A methionine at the very start of the chain is the most distinctive residue of this site on the antibiotic biosynthesis monooxygenase from Proteus. The surface around it consists largely of loops, which offer a binder both nonpolar side chains and exposed backbone.

The target sequence is: MIKVIAEDFIKSGSIETVLPLYQELVKASQQEALCISYDLFVDEKDPGHFIFIESWPNKEALDIHCNSEHFRRIIPMIKQYTKAESKITLVNSVFDKNID

The starting design, a helical minibinder of 73 residues, is: SAIADALRRFYPSVIPAVAPAKSPRERYDYLVVAIKEFGALLKKLPPGPERDEMRDQYQSLIALKEKAERQMQ

In silico complex, binder last:
Amino acid sequence: MIKVIAEDFIKSGSIETVLPLYQELVKASQQEALCISYDLFVDEKDPGHFIFIESWPNKEALDIHCNSEHFRRIIPMIKQYTKAESKITLVNSVFDKNID
Amino acid sequence: SAIADALRRFYPSVIPAVAPAKSPRERYDYLVVAIKEFGALLKKLPPGPERDEMRDQYQSLIALKEKAERQMQ
């Protein structure tokens, strides 16, 4: 399982504009057969700091997502409203959470 | 180990089996079988990092099955 932390930094005047784009992206991504989970959060201290927390079975599933119609269409639309480059971090669990 | 190598080869075969062209029912039916076969081999691994890696893959299969099941509703 691959977990992805993806951070977007949206211009303060553009938040209302990006919300429907994010909603469509999240809904379509959650419908992908290989998507384990795909959720969007906002930083409590910065309403323009959006944080995706995603889970995929492997890199191939993530590559399929990045080449999907909804990703290729919606991500460029969002980018015109960003104030900084997105930050993508692929993470692994530090501890095995299954003790039995 | 030979068991872990078999599991590592098995796990990527899930990708074409759950491709977008497959219905939720077809994905569910495949995953039920895949989970049973994967779980049987997983039980043969001794405790340790290799079994932990394969257990993580096993949990991914279960998560995909539960999703397919919800989509059948």
């Amino acid at each position: 399982m691959i977990k992805v932390i993806a951070e977007d930094f949206i211009k303060s005047g553009s938040i209302e504009t990006v919300l429907p784009l994010y909603q469509e992206l999240v809904k379509a991504s959650q419908q992908e057969a290989l998507c384990i989970s795909y959720d969007l959060f906002v930083d409590e201290k910065d309403p323009g700091h959006f944080i995706f927390i995603e889970s995929w079975p492997n890199k191939e599933a993530l590559d399929i997502h990045c080449n999907s119609e909804h990703f290729r269409r919606i991500i460029p639309m969002i980018k015109q409203y960003t104030k900084a480059e997105s930050k993508i971090t692929l993470v692994n669990s530090v501890f095995d959470k299954n003790i039995d | 180990s030979a068991i872990a190598d078999a599991l590592r080869r098995f796990y990527p075969s899930v990708i074409p089996a759950v491709a977008p062209a497959k219905s939720p029912r077809e994905r569910y039916d495949y995953l039920v079988v895949a989970i049973k076969e994967f779980g049987a081999l997983l039980k043969k691994l001794p405790p340790g990092p290799e079994r932990d890696e394969m257990r993580d893959q096993y949990q991914s299969l279960i998560a995909l099955k539960e999703k397919a099941e919800r989509q059948m509703q």

Every structure and outcome described here is a computed prediction, and none has been confirmed by experiment.

At the start, the binder's fourth helix supplies most of the interface. Its D56 hydrogen bonds to the backbone of target M1, its A63 and L64 cover target I36, and L64 also meets target L34 and P57. Farther along, binder K67 hydrogen bonds to the backbone of target Q30, E32 and C35. Each round makes one or more swaps in the working design, the best so far, and is judged against it.

Round 1 makes the swap P24->A, and predicted affinity stays about level. Binder position 24, in the third helix, has no lasting contact with the target as either proline or alanine. A salt bridge appears elsewhere, between binder R51 and target D100, but brings no evident benefit. The starting sequence remains the working design.

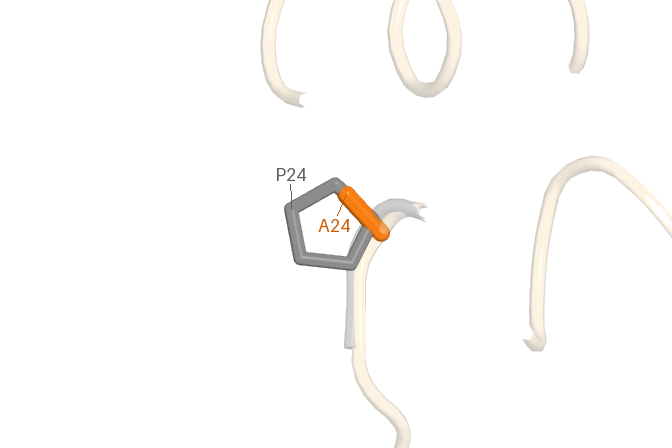
P24->A is shown with the old side chain in gray and the new in orange; target residues, blue in these close-ups, are too distant to appear here. Only one of the repeated predictions is pictured each time, with dashes for its possible hydrogen bonds; the text goes by what most predictions agree on, which may be fewer bonds.

With A19->L in round 2, predicted affinity rises. The alanine, in the binder's second helix, has no stable hold on the target, whereas leucine reaches target L34. Covering one nonpolar side chain with another probably explains the gain, which comes even though binder Y11 loses its hydrogen bond to the backbone of target P57 and binder I15 leaves target L34 and E60. The swap is carried forward.

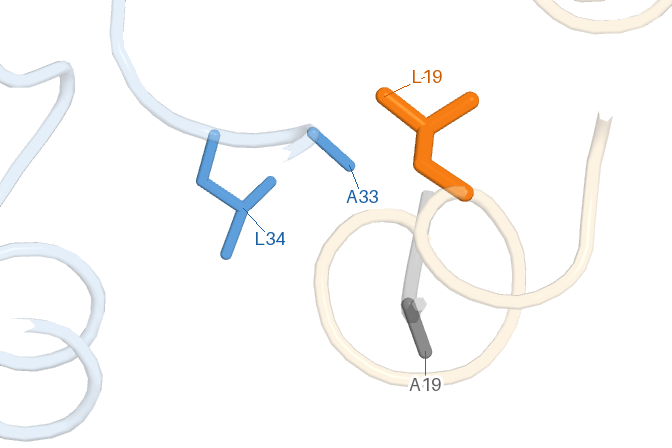
A19->L is shown beside target A33 and L34.

Round 3 combines Y11->F + A63->L, and predicted affinity rises. In a binder loop, F11 rests against target P57 as the tyrosine did, shedding a hydroxyl that has no partner on the target. On the fourth helix, L63 keeps the alanine's contact with target I36 and extends to M1. Binder D56 and Q59 also settle against that methionine, while binder L64 leaves target P57. Fuller burial of the methionine is a plausible cause, but neither swap can be credited alone. Both join the working design.

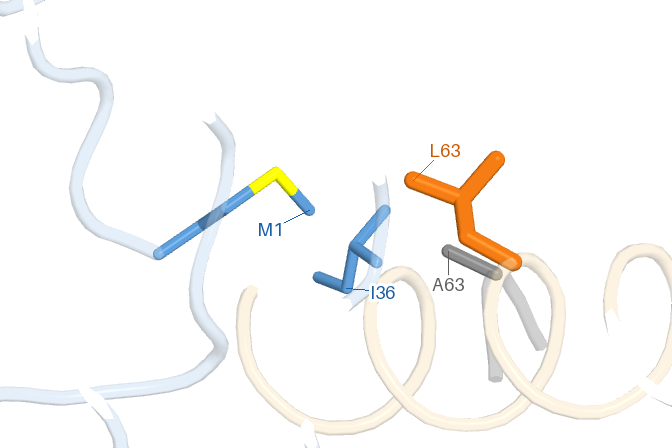
A63->L is shown with target M1 and I36.

In round 4, D56->M makes predicted affinity fall. The aspartate on the binder's fourth helix both lies against target M1 and hydrogen bonds to its backbone. Its replacement only grazes target M1 and I99, and binder Q59 loses contact with M1 too. The lost hydrogen bond is a likely cause: even a greasy target residue has a polar backbone that needs a partner. D56 stays.

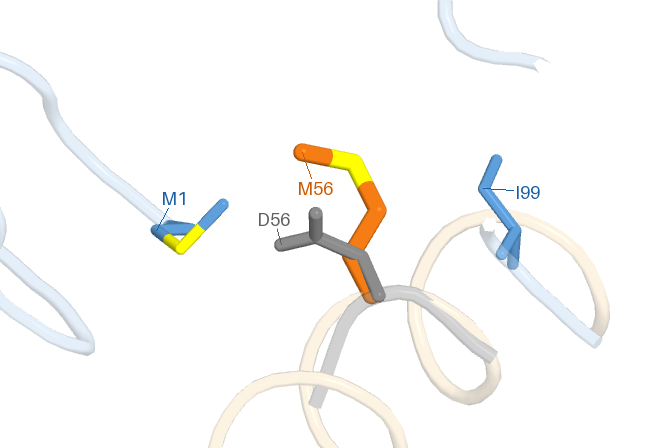
D56->M is shown near target M1 and I99.

Round 5 tries L19->I + Q71->Y, and predicted affinity falls. Binder L19, which in the current model sits against target A33, becomes an isoleucine touching both A33 and L34. Near the end of the fourth helix, Y71 preserves a hydrogen bond to the backbone of target Q30 and leans on Q30 and Q31. Binder P20 loses target A33, but the contacts otherwise look richer and do not readily explain the decline. Neither swap is kept.

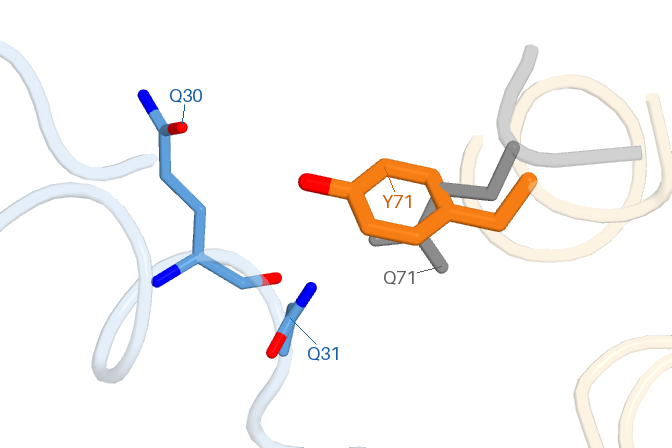
Q71->Y is shown with target Q30 and Q31.

After L19->Y + R27->K in round 6, predicted affinity falls sharply. Binder L19 and the third helix's R27 both rest on target A33; the tyrosine merely brushes it, and the lysine finds no regular partner. The binder also loses the contacts of P16 with target L34, K67's packing against target C35 and Q71's bond to target Q30, although its Q57 gains a bond to the backbone of target P57. The pair seems to loosen the grip on this whole stretch and is dropped.

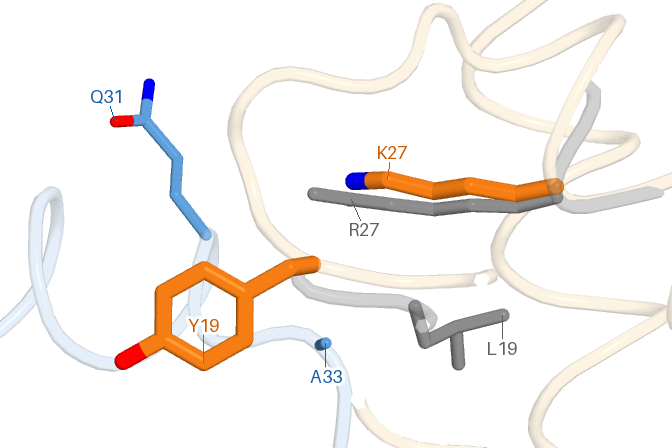
L19->Y + R27->K is shown near target Q31 and A33, with the old binder overlaid on the new pose.

Round 7 swaps K67->R, and predicted affinity falls steeply. The lysine, on the binder's fourth helix, bonds to the backbone of target Q30, E32 and C35. Arginine keeps the bonds to Q30 and C35 and lies against target Q30 and I36, but misses E32, while binder L19 slips off target A33. Lysine's compact ammonium group probably fits a cluster of carbonyls that arginine's broad, flat tip cannot match despite having the same charge. K67 stays.

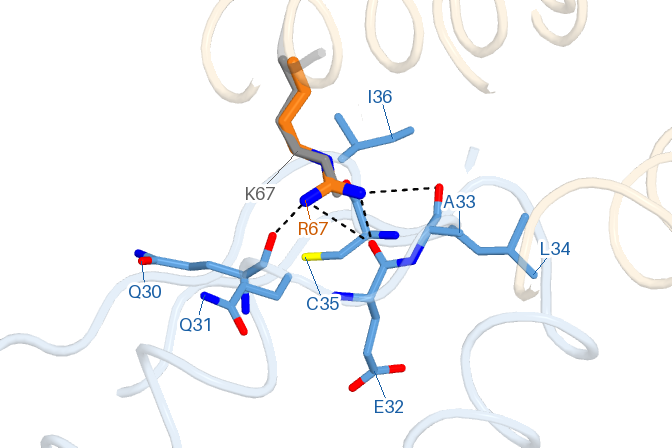
K67->R is shown with the target stretch from Q30 to I36.

For L19->F + S60->I in round 8, the result is a large fall in predicted affinity. Binder F19 adds target L34 to the contact with A33, and I60, on the fourth helix, adds target M1 to the serine's contact with target P57. However, binder D56 loses its hold on M1, hydrogen bond included, and binder P20 leaves A33. The extra bulk may displace useful neighbors, though the two swaps cannot be separated. Both are discarded.

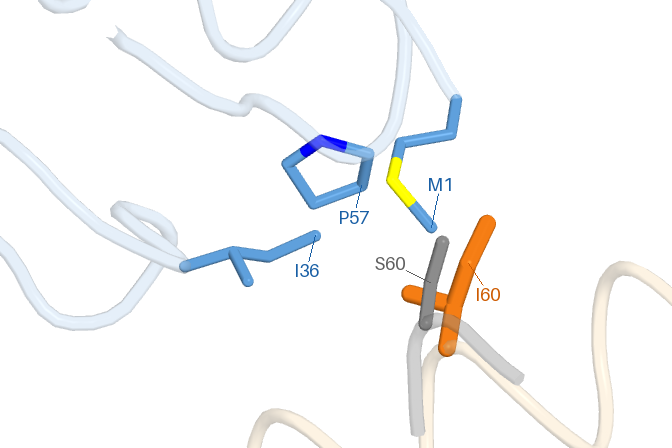
S60->I is shown among target M1, I36 and P57.

Round 9 brings F10->M + S60->A, and predicted affinity rises. Binder position 10, in the first helix, makes no persistent target contact before or after. Binder A60 touches target M1 as well as P57, binder L64 returns to that proline, and binder Q57 forms hydrogen bonds to the proline's backbone and to target N58. A small nonpolar residue may let the fourth helix seat more closely than serine or isoleucine does, although an indirect effect of M10 is possible. Both swaps enter the working design.

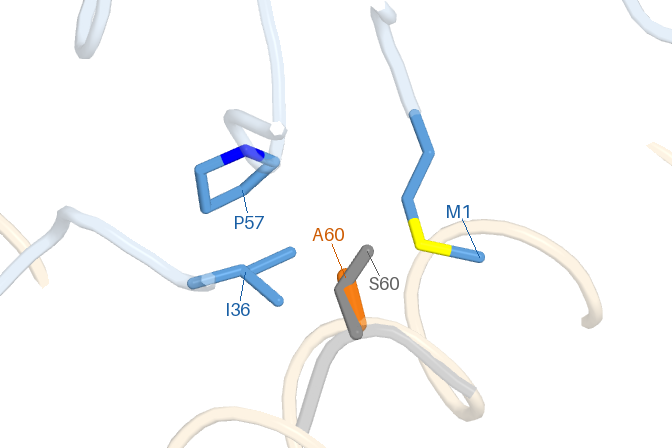
S60->A is shown among target M1, I36 and P57.

With G39->R + Q59->R in round 10, predicted affinity falls a long way. Binder position 39, in the third helix, stays clear of the target, and R59 on the fourth lies against target M1 as the glutamine did. Elsewhere, the second helix's contacts rearrange and binder Q57 loses its bonds to target P57 and N58. The cost may therefore be indirect, and the working design is unchanged.

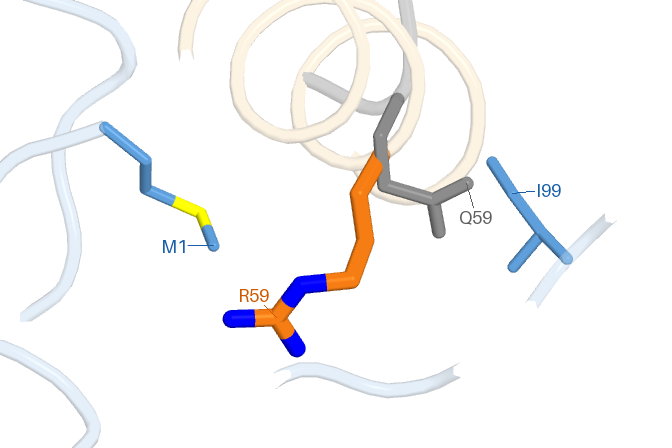
Q59->R is shown with target M1 and I99.

Round 11 pairs R27->E + D56->F, and predicted affinity falls heavily. The variant cannot be placed reliably on the target, so its contacts are unknown. One swap reverses the charge of a binder residue that rested on target A33, and the other removes the side chain that bonded to the backbone of target M1. Either could matter, and neither is kept.

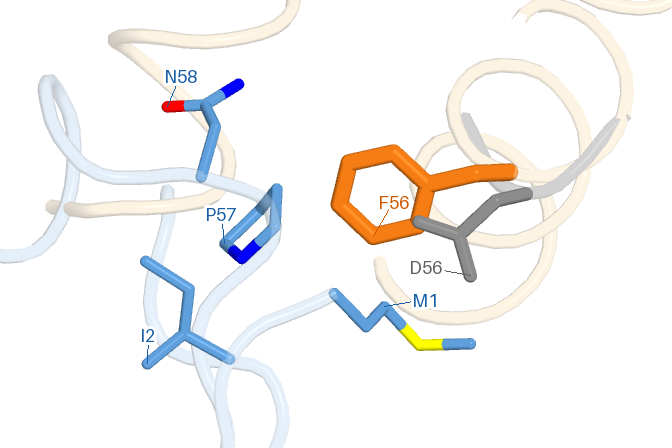
D56->F is shown near target M1, I2, P57 and N58, with the variant overlaid on the earlier design's pose.

In round 12, M54->L + Q59->R produces a steep fall in predicted affinity. Both sit on the binder's fourth helix, where position 54 remains off the interface and R59 still meets target M1. Binder Q57 again loses its hydrogen bonds, and binder L64 parts from target P57. The resemblance to round 10 casts suspicion on R59, although it is not tested alone. The pair is set aside.

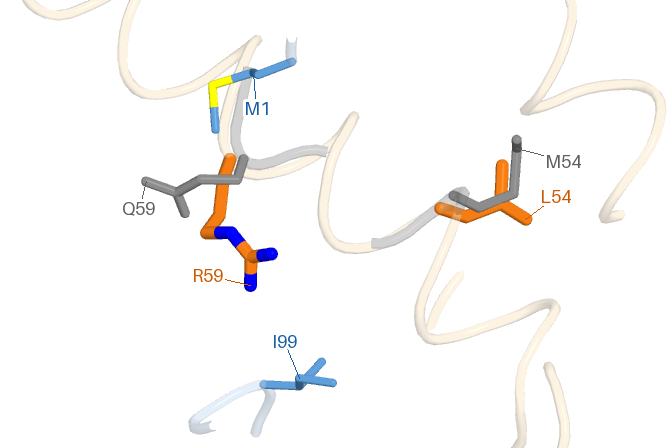
M54->L + Q59->R is shown with target M1 and I99.

Round 13 tests G39->R by itself, and predicted affinity falls. Unlike glycine, the binder's new arginine reaches target D100 at the end of the chain, touching it and bonding to its backbone. These added contacts do not explain the loss; perhaps holding a long side chain against a chain terminus costs more than it returns. G39 stays.

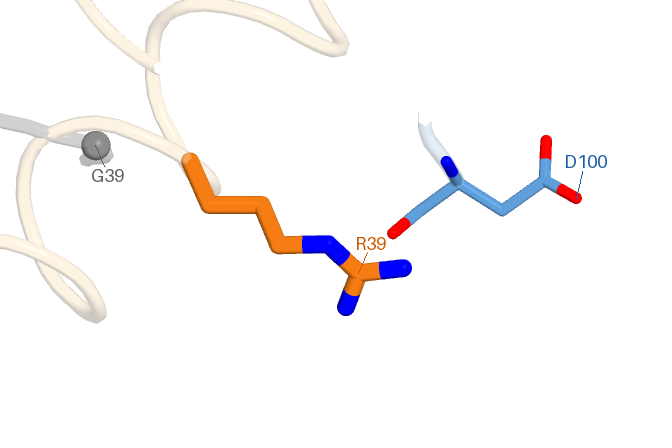
G39->R is shown beside target D100.

When round 14 applies G39->R + R55->K, predicted affinity falls. Here binder R39 has no consistent target partner. On the fourth helix, R55 had been lying along target I99 and bonding to its backbone, while K55 forms a salt bridge with target D100 instead. Binder Q57 also loses its bonds, and binder A60 leaves target M1. The new charge pair apparently fails to repay those losses, and neither swap is retained.

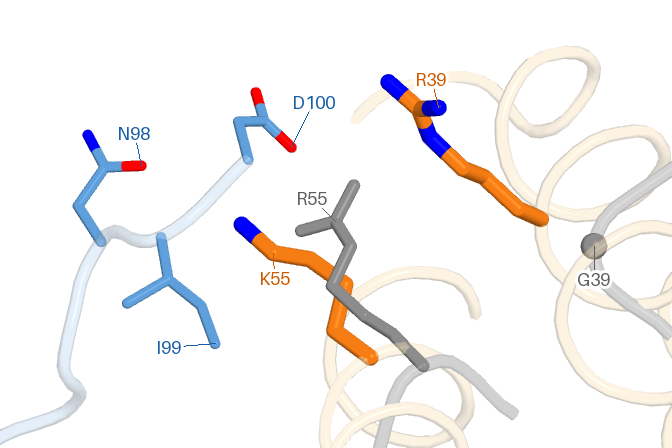
G39->R + R55->K is shown with target N98, I99 and D100.

Round 15 isolates R55->K, and predicted affinity falls sharply. The lysine still touches target I99, as binder Y58 now does, but the backbone hydrogen bond is gone. Arginine's longer reach and wider spread of donors probably suit this spot. The contacts leave unclear why the swap does more harm alone than alongside G39->R. The working design keeps R55.

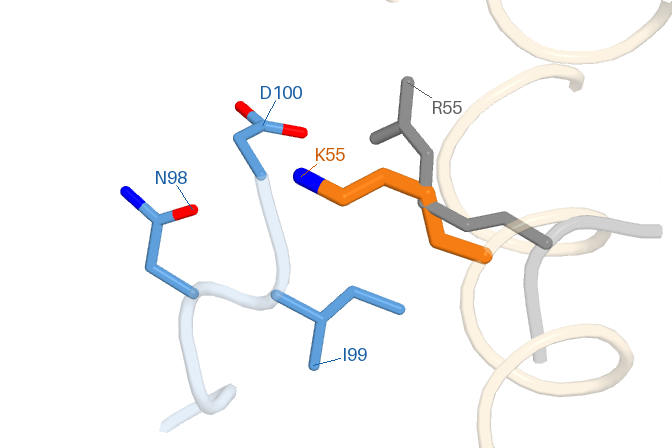
R55->K is shown with target N98, I99 and D100.

With P20->A + R55->K in round 16, predicted affinity falls. In the binder's second helix, A20 gives up the proline's contact with target A33, while K55 only skims target D96 and N98. The binder shifts: its I15 meets target L34, N58 and E60, its P16 leaves L34, and its Q57 loses its hydrogen bonds. As in the other K55 variants, the bond to target I99 is missing, which may contribute. Both swaps are dropped.

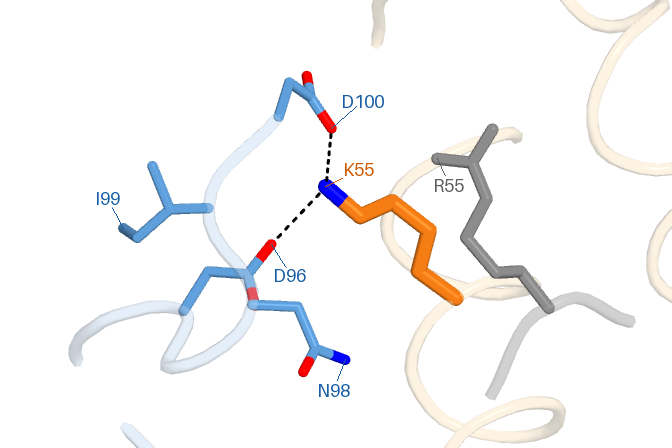
R55->K is shown near target D96, N98, I99 and D100.

Round 17 makes the swap Q57->K, and predicted affinity falls by a wide margin. The glutamine on the binder's fourth helix bonds to target N58 and the backbone of target P57, whereas lysine holds no stable contact. Binder P16 and P20 also lose target L34 and A33 respectively, though binder L19 gains L34. An amide can both donate and accept hydrogen bonds, which likely suits this loop better than a charged donor. Q57 stays.

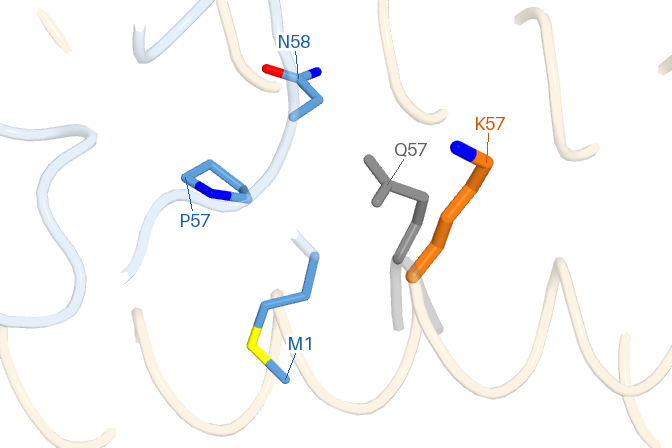
Binder Q57->K is shown with target M1, P57 and N58.

The best design overall is the one from round 9, which carries F10->M + Y11->F + A19->L + S60->A + A63->L and has a far higher predicted affinity than the start.

Its sequence is: SAIADALRRMFPSVIPAVLPAKSPRERYDYLVVAIKEFGALLKKLPPGPERDEMRDQYQALILLKEKAERQMQ

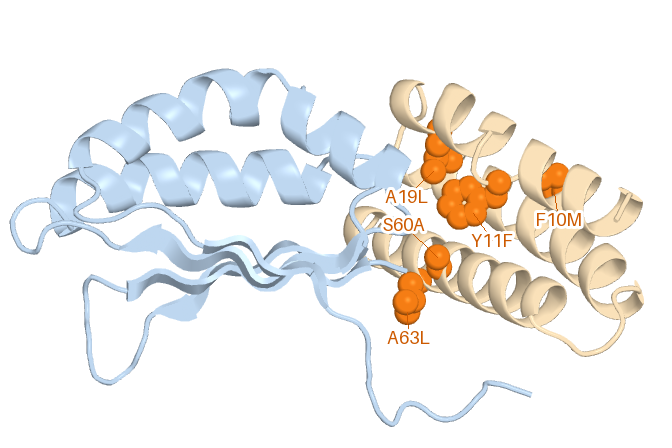
The whole final complex is shown with the target in pale blue, the binder in pale orange and the side chains that differ from the start as orange spheres.

Against this target, the predictions favor a helix with a closely fitted nonpolar center: a small residue at binder position 60 and leucines at 63 and 64, together covering target M1, L34, I36 and P57. Binder F11, P12, P16, P20 and R27 line the edges. Leucine is favored over alanine at binder position 19, although its direct contact does not persist in the final model.

Around that center, the predictions favor polar side chains matched to the target's backbone. The binder does best with arginine at 55 for target I99, aspartate at 56 for target M1, glutamine at 57 for target P57 and lysine at 67 for target Q30, E32 and C35, with binder Q71 also bonding to Q30. They disfavor exchanging lysine and arginine at binder positions 55 and 67, a nonpolar residue at 56, lysine at 57 and arginine at 39. On the weaker evidence of paired swaps, they also argue against bulk at 60, aromatic rings at 19, replacing R27 and placing arginine at 59.